# Reading a minibinder interface through its side chains

The target is a gamma-glutamylcyclotransferase AIG2-like domain-containing protein from Cyanophyceae.

Target sequence: MEVFVYGTLKPKESNYSAYCAGKVINSKTVYTRGHLYHLTALGYPGLTEGEGWVKGILLTFNADYDLGLLDGLEDYQPGRDAEENEYQRRRIPIYNLERELIGEAWGYMMTPAKIAFHGGIWLPSGWWTSSDRE

Starting binder sequence: QSPQEIAAEHARQRIPLLAIMRPLFRELKALRRRLEAIRGKENSPEGIALKRAMAVVEAKMAVVGKKRGALR

Structure prediction before any mutation:
């Protein structure tokens, strides 16, 4: 099972140890399409649909990994209205570093309304780190 | 304390903040819809009252959002 991560779940970020370490069998740098924002009110990023390029890490988890752990962190419930969730879990396209389509993975996205409510600042680089925000 | 133990404690602490945040988000969205419904009258007494109510909700959301962000 593969998850595209772009924020605090990346290997060098605060949530990797608790949610990912010891359960990831492969990781590599990839792209997806969209727009990446830093949420000034929350201190972590959000991803919207869009025609931009967003860089992140494709994490491959072992077969018995409980995706419900990430859903809990991201405040995603499938039966709940999208506006009631902090993030929506979606299938998103994955591109290699040459920007060629190589597959799909899970990703946690935000609506534009939530980006605006949390004071989102667009990141034209398409890459987020906590160290760049301190 | 292990990273897993810290994450579990943060998960418990996030629950009441998310419970507060969700109705604030709904209220703000409803107020925005009401303000849009009176387009052209934003400076009327009703429009001013709506903008003031929105500012109160936004201030509450900012406080809760900061606490929520510290726990993620």
């Amino acid at each position: 099972m593969e998850v595209f991560v772009y924020g605090t779940l990346k290997p060098k970020e605060s949530n990797y140890s608790a949610y990912c370490a010891g359960k990831v069998i492969n990781s590599k740098t990839v792209y997806t399409r969209g727009h990446l924002y830093h949420l000034t009110a929350l201190g972590y990023p959000g991803l919207t649909e869009g025609e931009g390029w967003v860089k992140g890490i494709l994490l491959t988890f072992n077969a018995d990994y409980d995706l419900g752990l990430l859903d809990g962190l991201e405040d995603y419930q499938p039966g709940r209205d999208a506006e009631e969730n902090e993030y929506q879990r979606r299938r998103i396209p994955i591109y290699n570093l040459e920007r060629e389509l190589i597959g799909e993975a899970w990703g946690y996205m935000m609506t534009p309304a939530k980006i605006a409510f949390h004071g989102g600042i667009w990141l034209p680089s398409g890459w987020w780190t906590s160290s760049d925000r301190e | 304390q292990s990273p897993q133990e810290i994450a579990a404690e943060h998960a418990r602490q996030r629950i009441p903040l998310l419970a507060i945040m969700r109705p604030l988000f709904r209220e703000l969205k409803a107020l925005r819809r009401r303000l849009e419904a009176i387009r052209g009258k934003e400076n009327s007494p009703e429009g001013i009252a709506l903008k003031r109510a929105m500012a109160v909700v936004e201030a509450k959301m900012a406080v809760v959002g900061k606490k929520r962000g510290a726990l993620r």

All structures and binding outcomes here are computational predictions, not measurements.

## M21->N + R22->Y + R68->H

What does M21->N + R22->Y + R68->H do to the starting binder, our template? It causes a large predicted loss. In the template, R22 forms a salt bridge with target D75 and R68 with target E86, while M21 has no steady partner. The variant cannot be placed reliably. Lost charge pairing is a plausible cause, though no single replacement can be blamed.

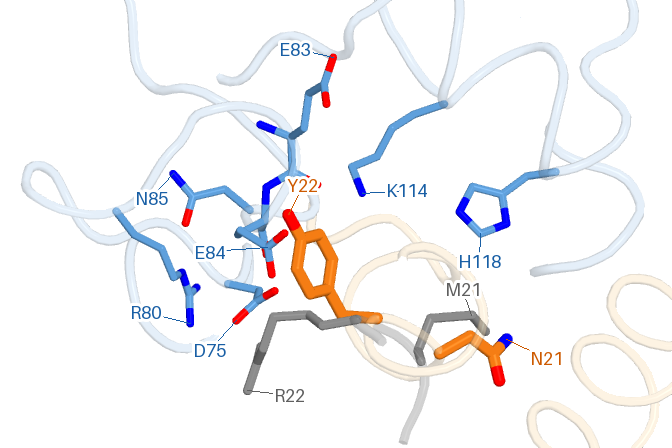
R22->Y and M21->N on the template's pose near target D75, E84 and H118, with old side chains gray, new ones orange and target residues blue. Here and below, any dashes link polar atoms that lie close in one sampled model; only those that persist from model to model count as bonds in the text.

## P3->M + G69->I

How does the binder fare with P3->M + G69->I? Predicted binding is much weaker. Binder P3 rests against target S17 and A18, and G69 grazes target L42 and Y44. Larger side chains might crowd either spot, but there is no dependable model to check this against.

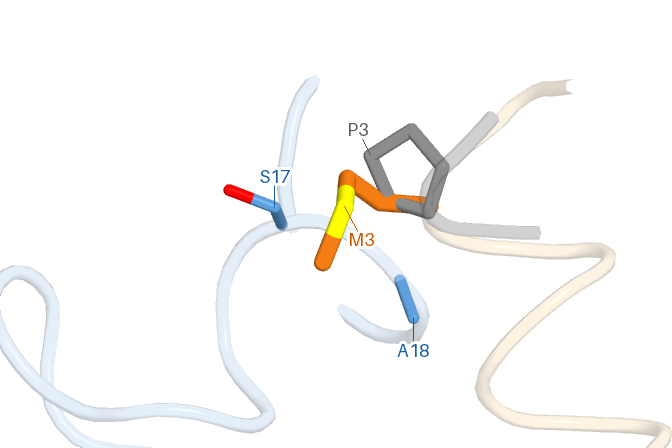
P3->M beside target S17 and A18.

## R22->L

What happens with R22->L alone? The predicted effect is strongly negative. The binder's arginine pairs with target D75 and lies against E84, despite the target's positive R80 nearby. With leucine the binding position is uncertain, which suggests that this largely acidic patch needs arginine's charge or reach.

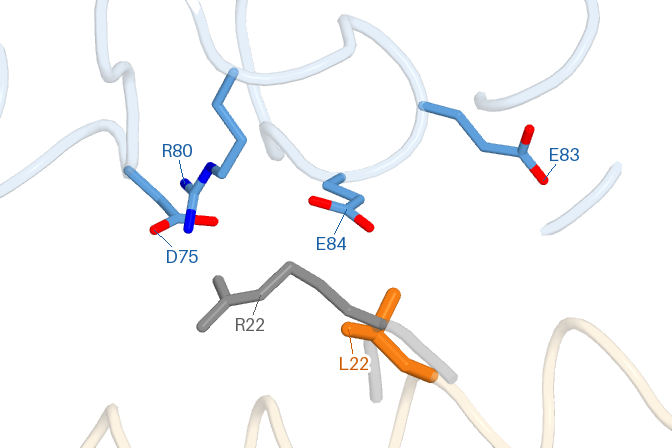
R22->L among target D75, R80, E83 and E84.

## F25->E

Does F25->E help or hurt? It brings a predicted loss. The template's ring sits among target E83, A113, K114 and F117. Glutamate gives no trustworthy complex, probably because it removes hydrophobic surface and brings negative charge toward target E83.

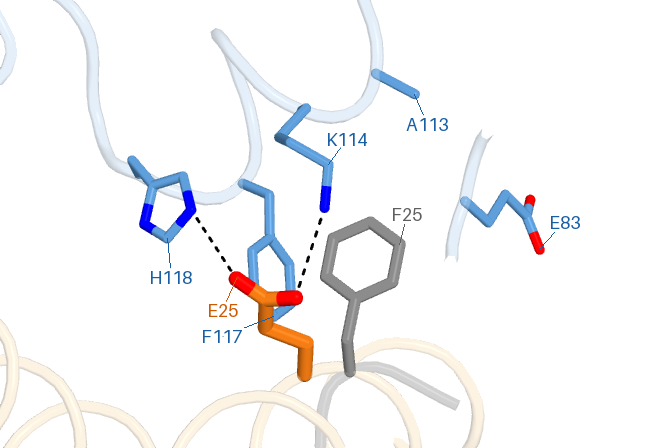
F25->E beside target E83, A113, K114 and F117.

## R14->E

What follows from the charge reversal R14->E? Predicted binding is weaker, and the variant's placement is unclear. Binder R14 touches target L73 without forming a salt bridge, so its contacts explain little. Repulsion from the acidic site is one possibility.

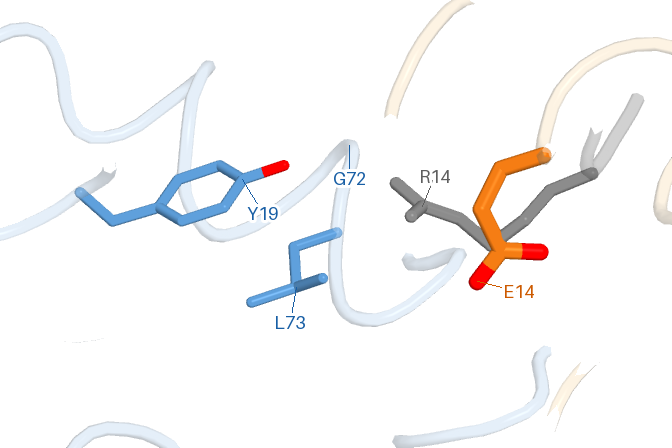
R14->E near target Y19, G72 and L73.

## K66->W + R68->N + R72->S

Where does K66->W + R68->N + R72->S lead? To a large predicted loss, with no reliable bound arrangement. Binder K66 only brushes target A41, but R68 pairs with target E86, and R72 pairs with target E74 while lying against Y44, L73 and Y87. Stripping those contacts from the binder's tail may contribute.

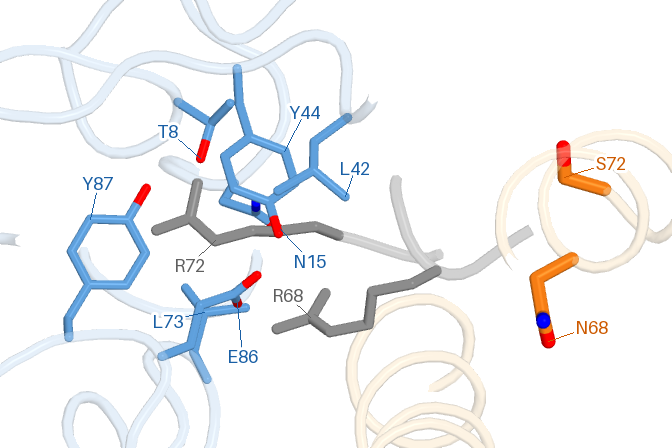
R72->S and R68->N on the template's pose near target L42, Y44, L73 and E86.

## G69->Q + R72->G

What about G69->Q + R72->G? Predicted binding is far weaker, and the complex is poorly defined. Glycine has no side chain to replace the binder's salt bridge to target E74. Glutamine might also crowd target L42 and Y44, and these effects cannot be separated.

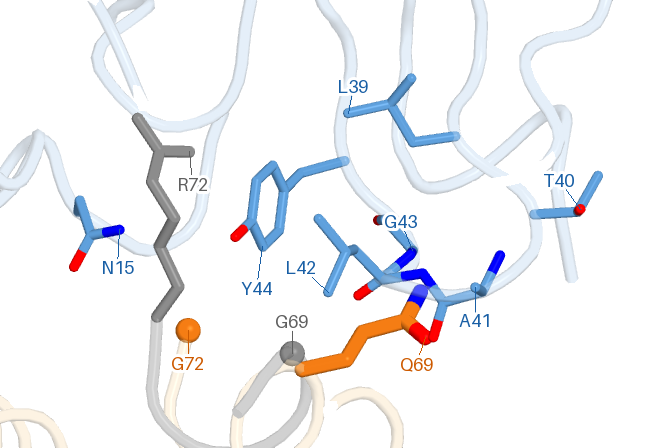
R72->G and G69->Q on the template's pose near target N15, L42 and Y44.

## R26->M + L28->E + R32->L

How does R26->M + L28->E + R32->L compare with the unchanged template? The predicted effect is negative. Binder R26 pairs with target E84, while L28 and R32 lean on target F117. The new geometry is uncertain, but losing a salt bridge and setting a carboxylate beside an aromatic ring could both be costly.

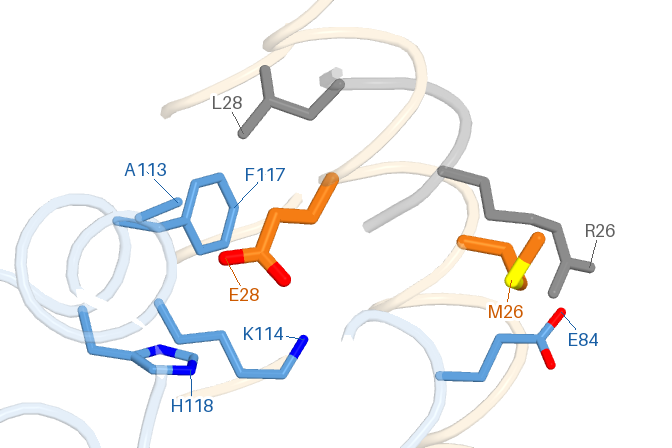
L28->E and R26->M near target E84, A113 and F117.

## L28->W

What comes of L28->W? It produces a large predicted gain and becomes the template. Leucine at this first-helix position touches target F117, whereas tryptophan also reaches A116. Its broad ring probably covers this hydrophobic helix surface more fully. Elsewhere, binder M61 gains contact with target A41, and binder R14 leaves target L73.

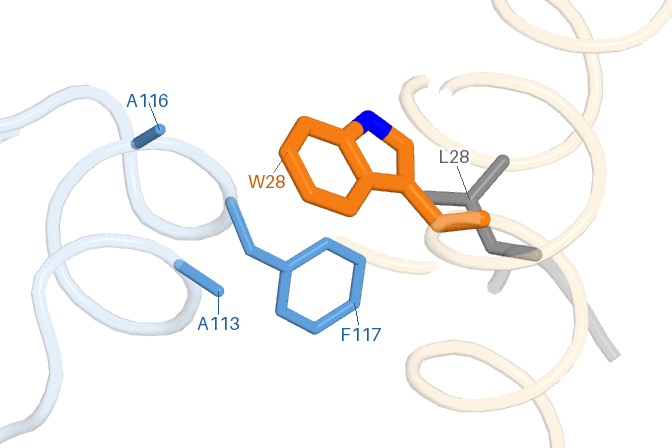
L28->W beside target A113, A116 and F117.

## L18->Q

Does L18->Q change anything? Predicted binding is about the same, so the template stays. Glutamine keeps leucine's contact with target D75 and adds a hydrogen bond to it. Binder M21 meets target H118 while binder R68 slips off target L42, so gains and losses may cancel.

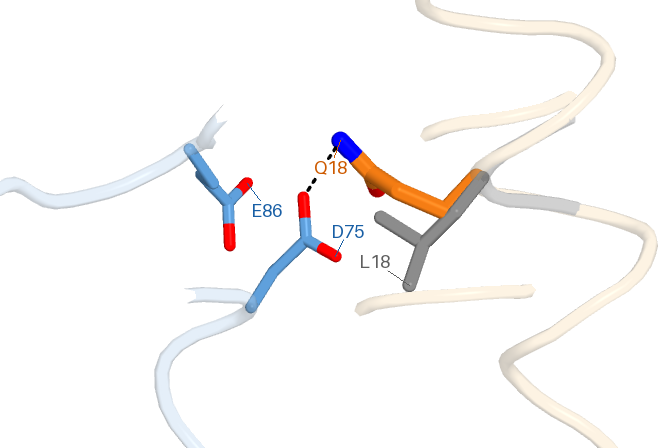
L18->Q near target D75 and E86.

## F25->R

How does the interface respond to F25->R? With a large predicted loss. Arginine forms a salt bridge with target D75 and a hydrogen bond to the backbone of E84, but abandons target A113, K114 and F117. Binder W28 also loses target A116, and binder K29 its bridge to target E83. Since either charge fares worse at position 25, hydrophobic coverage seems to matter more there.

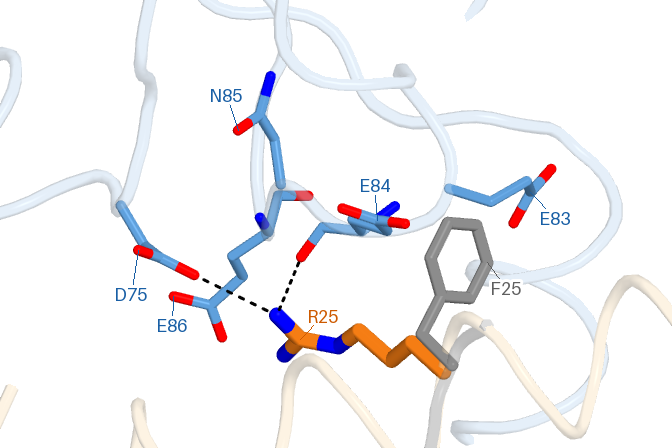
F25->R near target D75, E83, E84 and E86, with the template laid onto the new pose.

## R22->Y + W28->L + R72->Y

What is the result of R22->Y + W28->L + R72->Y? Predicted binding is much weaker, with no convincing placement. Tyrosines cannot reproduce the salt bridges to target D75 and E74, and leucine undoes the favorable tryptophan replacement beside target A116 and F117. Each could contribute.

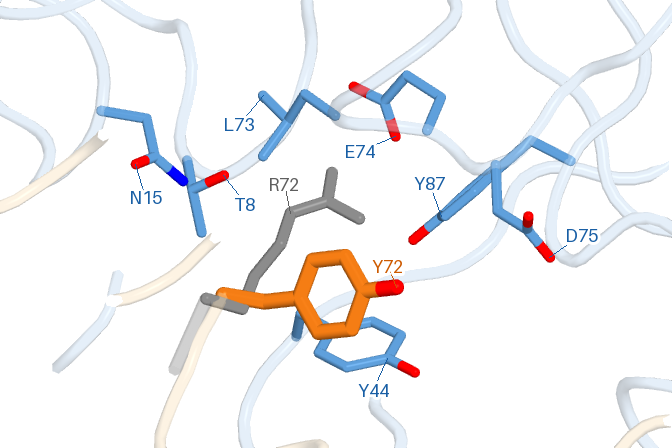
R72->Y among target T8, Y44, L73 and E74.

## P3->Q + A7->L + M61->V

Which way does P3->Q + A7->L + M61->V move the design? The predicted effect is strongly negative. Binder Q3 trades proline's packing for a hydrogen bond to the backbone of target A18. Binder L7 reaches target L69 as well as Y19, while V61 keeps target F117 but loses A41. These modest shifts do not explain so large a drop.

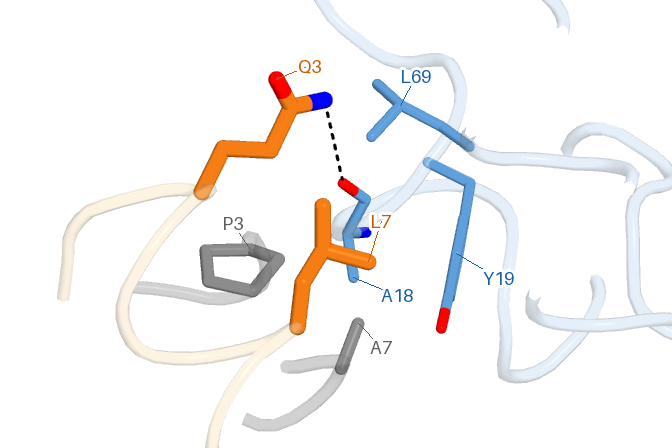
P3->Q and A7->L near target A18, Y19 and L69, with the template laid onto the new pose.

## M61->F + G65->W + R68->F

What do the aromatic replacements M61->F + G65->W + R68->F do on the second helix? The predicted effect is neutral, and none is kept. Binder F61 meets target F117 and H118, and W65 spreads over target A41, L42 and H118. Binder F68 retains target L42 but loses arginine's polar bonds to Y44 and E86. More packing does not automatically improve a design.

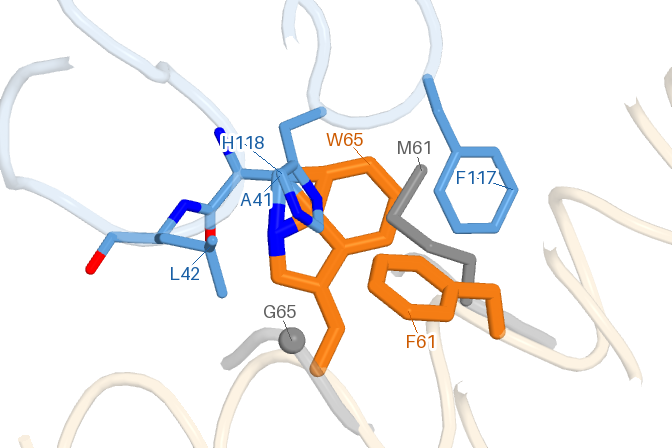
M61->F and G65->W beside target A41, L42, F117 and H118.

## K29->M + R68->L

How does K29->M + R68->L turn out? Predicted binding is stronger, and both replacements enter the template. Binder M29 exchanges a salt bridge with target E83 for contact with A113. Binder L68 stays against target L42 but releases Y44 and E86. Binder R14 takes up those polar partners, which may compensate, and M21 meets target H118. Neither replacement can be credited alone.

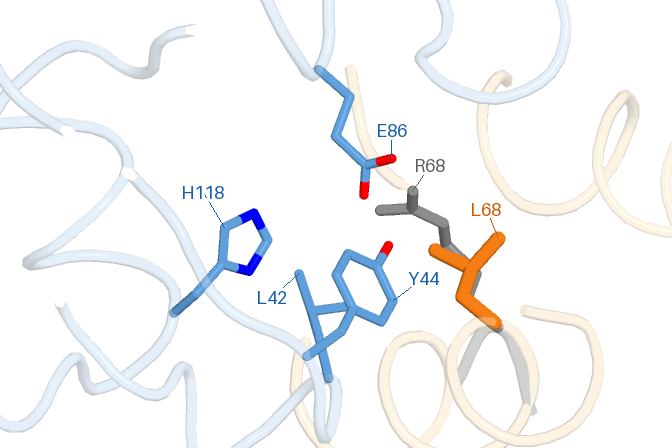
R68->L near target L42, Y44, E86 and H118.

## R22->N + F25->L + L68->W

What does R22->N + F25->L + L68->W bring? A large predicted loss, and no dependable complex. Asparagine cannot form the salt bridge to target D75, leucine offers target F117 less surface, and tryptophan may crowd target L42. The first two explanations agree with earlier variants at those positions.

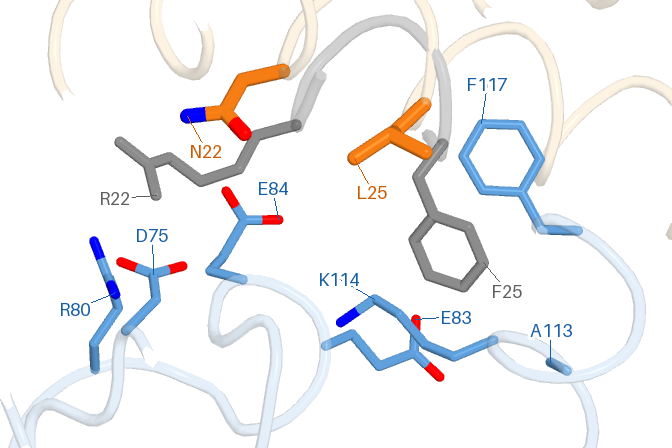
F25->L and R22->N on the template's pose near target D75, E84, A113 and F117.

## L18->Q + M29->R + M61->A

Where does L18->Q + M29->R + M61->A leave the binder? The predicted effect is positive, making this the template. Binder Q18 stays against target D75 and hydrogen-bonds to E86, while R29 restores a salt bridge to target E83. The small A61 keeps target F117 but gives up A41 and H118. Binder W28 extends to target A113, and R14 releases target Y44 and E86. Better pairing with the acidic loop may help, but the gain belongs to the combination.

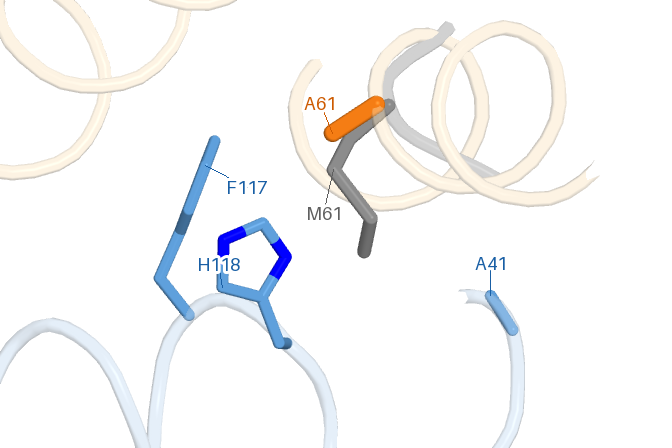
M61->A near target A41, F117 and H118.

## R32->D

What effect does R32->D have? Predicted binding is essentially unchanged, and the template keeps its arginine. Binder R32 now only skims target A113 and A116, and aspartate finds no lasting partner, although binder R29 gains contact with target A113. The position seems peripheral enough to tolerate either charge.

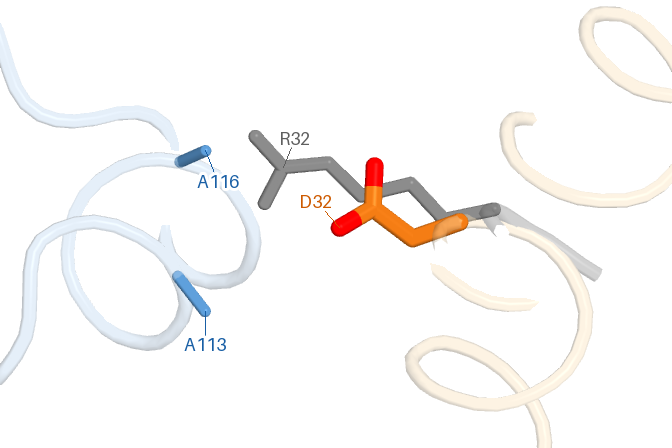
R32->D near target A113 and A116.

## What this target wants

The best design overall carries L18->Q + L28->W + K29->R + M61->A + R68->L. Its predicted binding is much stronger than that of the start, and its interface is modelled with confidence.

Final binder sequence: QSPQEIAAEHARQRIPLQAIMRPLFREWRALRRRLEAIRGKENSPEGIALKRAMAVVEAKAAVVGKKLGALR

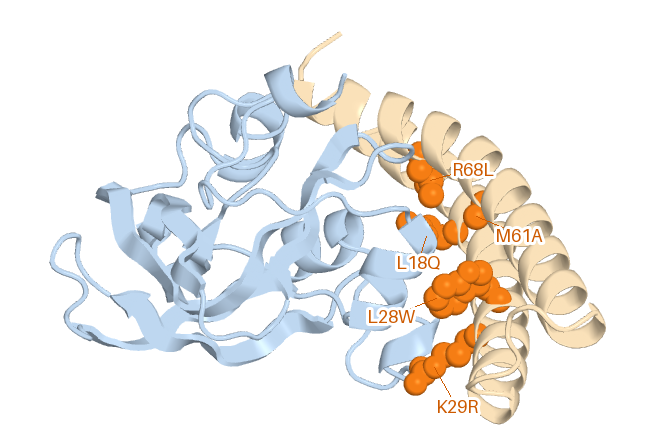
The final complex, with the target pale blue, the binder pale orange and side chains that differ from the start as orange spheres.

The predictions favor aromatic side chains against the target helix bearing A113, A116 and F117. Binder F25 and W28 cover this patch, with M21 and A61 alongside, and W28 is the one gain traced to a single replacement.

Around that patch, they favor long positive side chains facing acids: binder R22 with target D75, R26 with target E84, R29 with target E83, and R72 with target E74 and E86. Of these, only R22 is tested alone. Within the favored combinations, binder Q18 supplies a hydrogen bond to target E86, and L68 a hydrophobic contact with target L42.

The predictions argue against charge at binder position 25, glutamate at 14 and removal of R22. Less directly, they also discourage replacing P3 or R72. A new salt bridge is unlikely to be worth giving up aromatic coverage of target F117.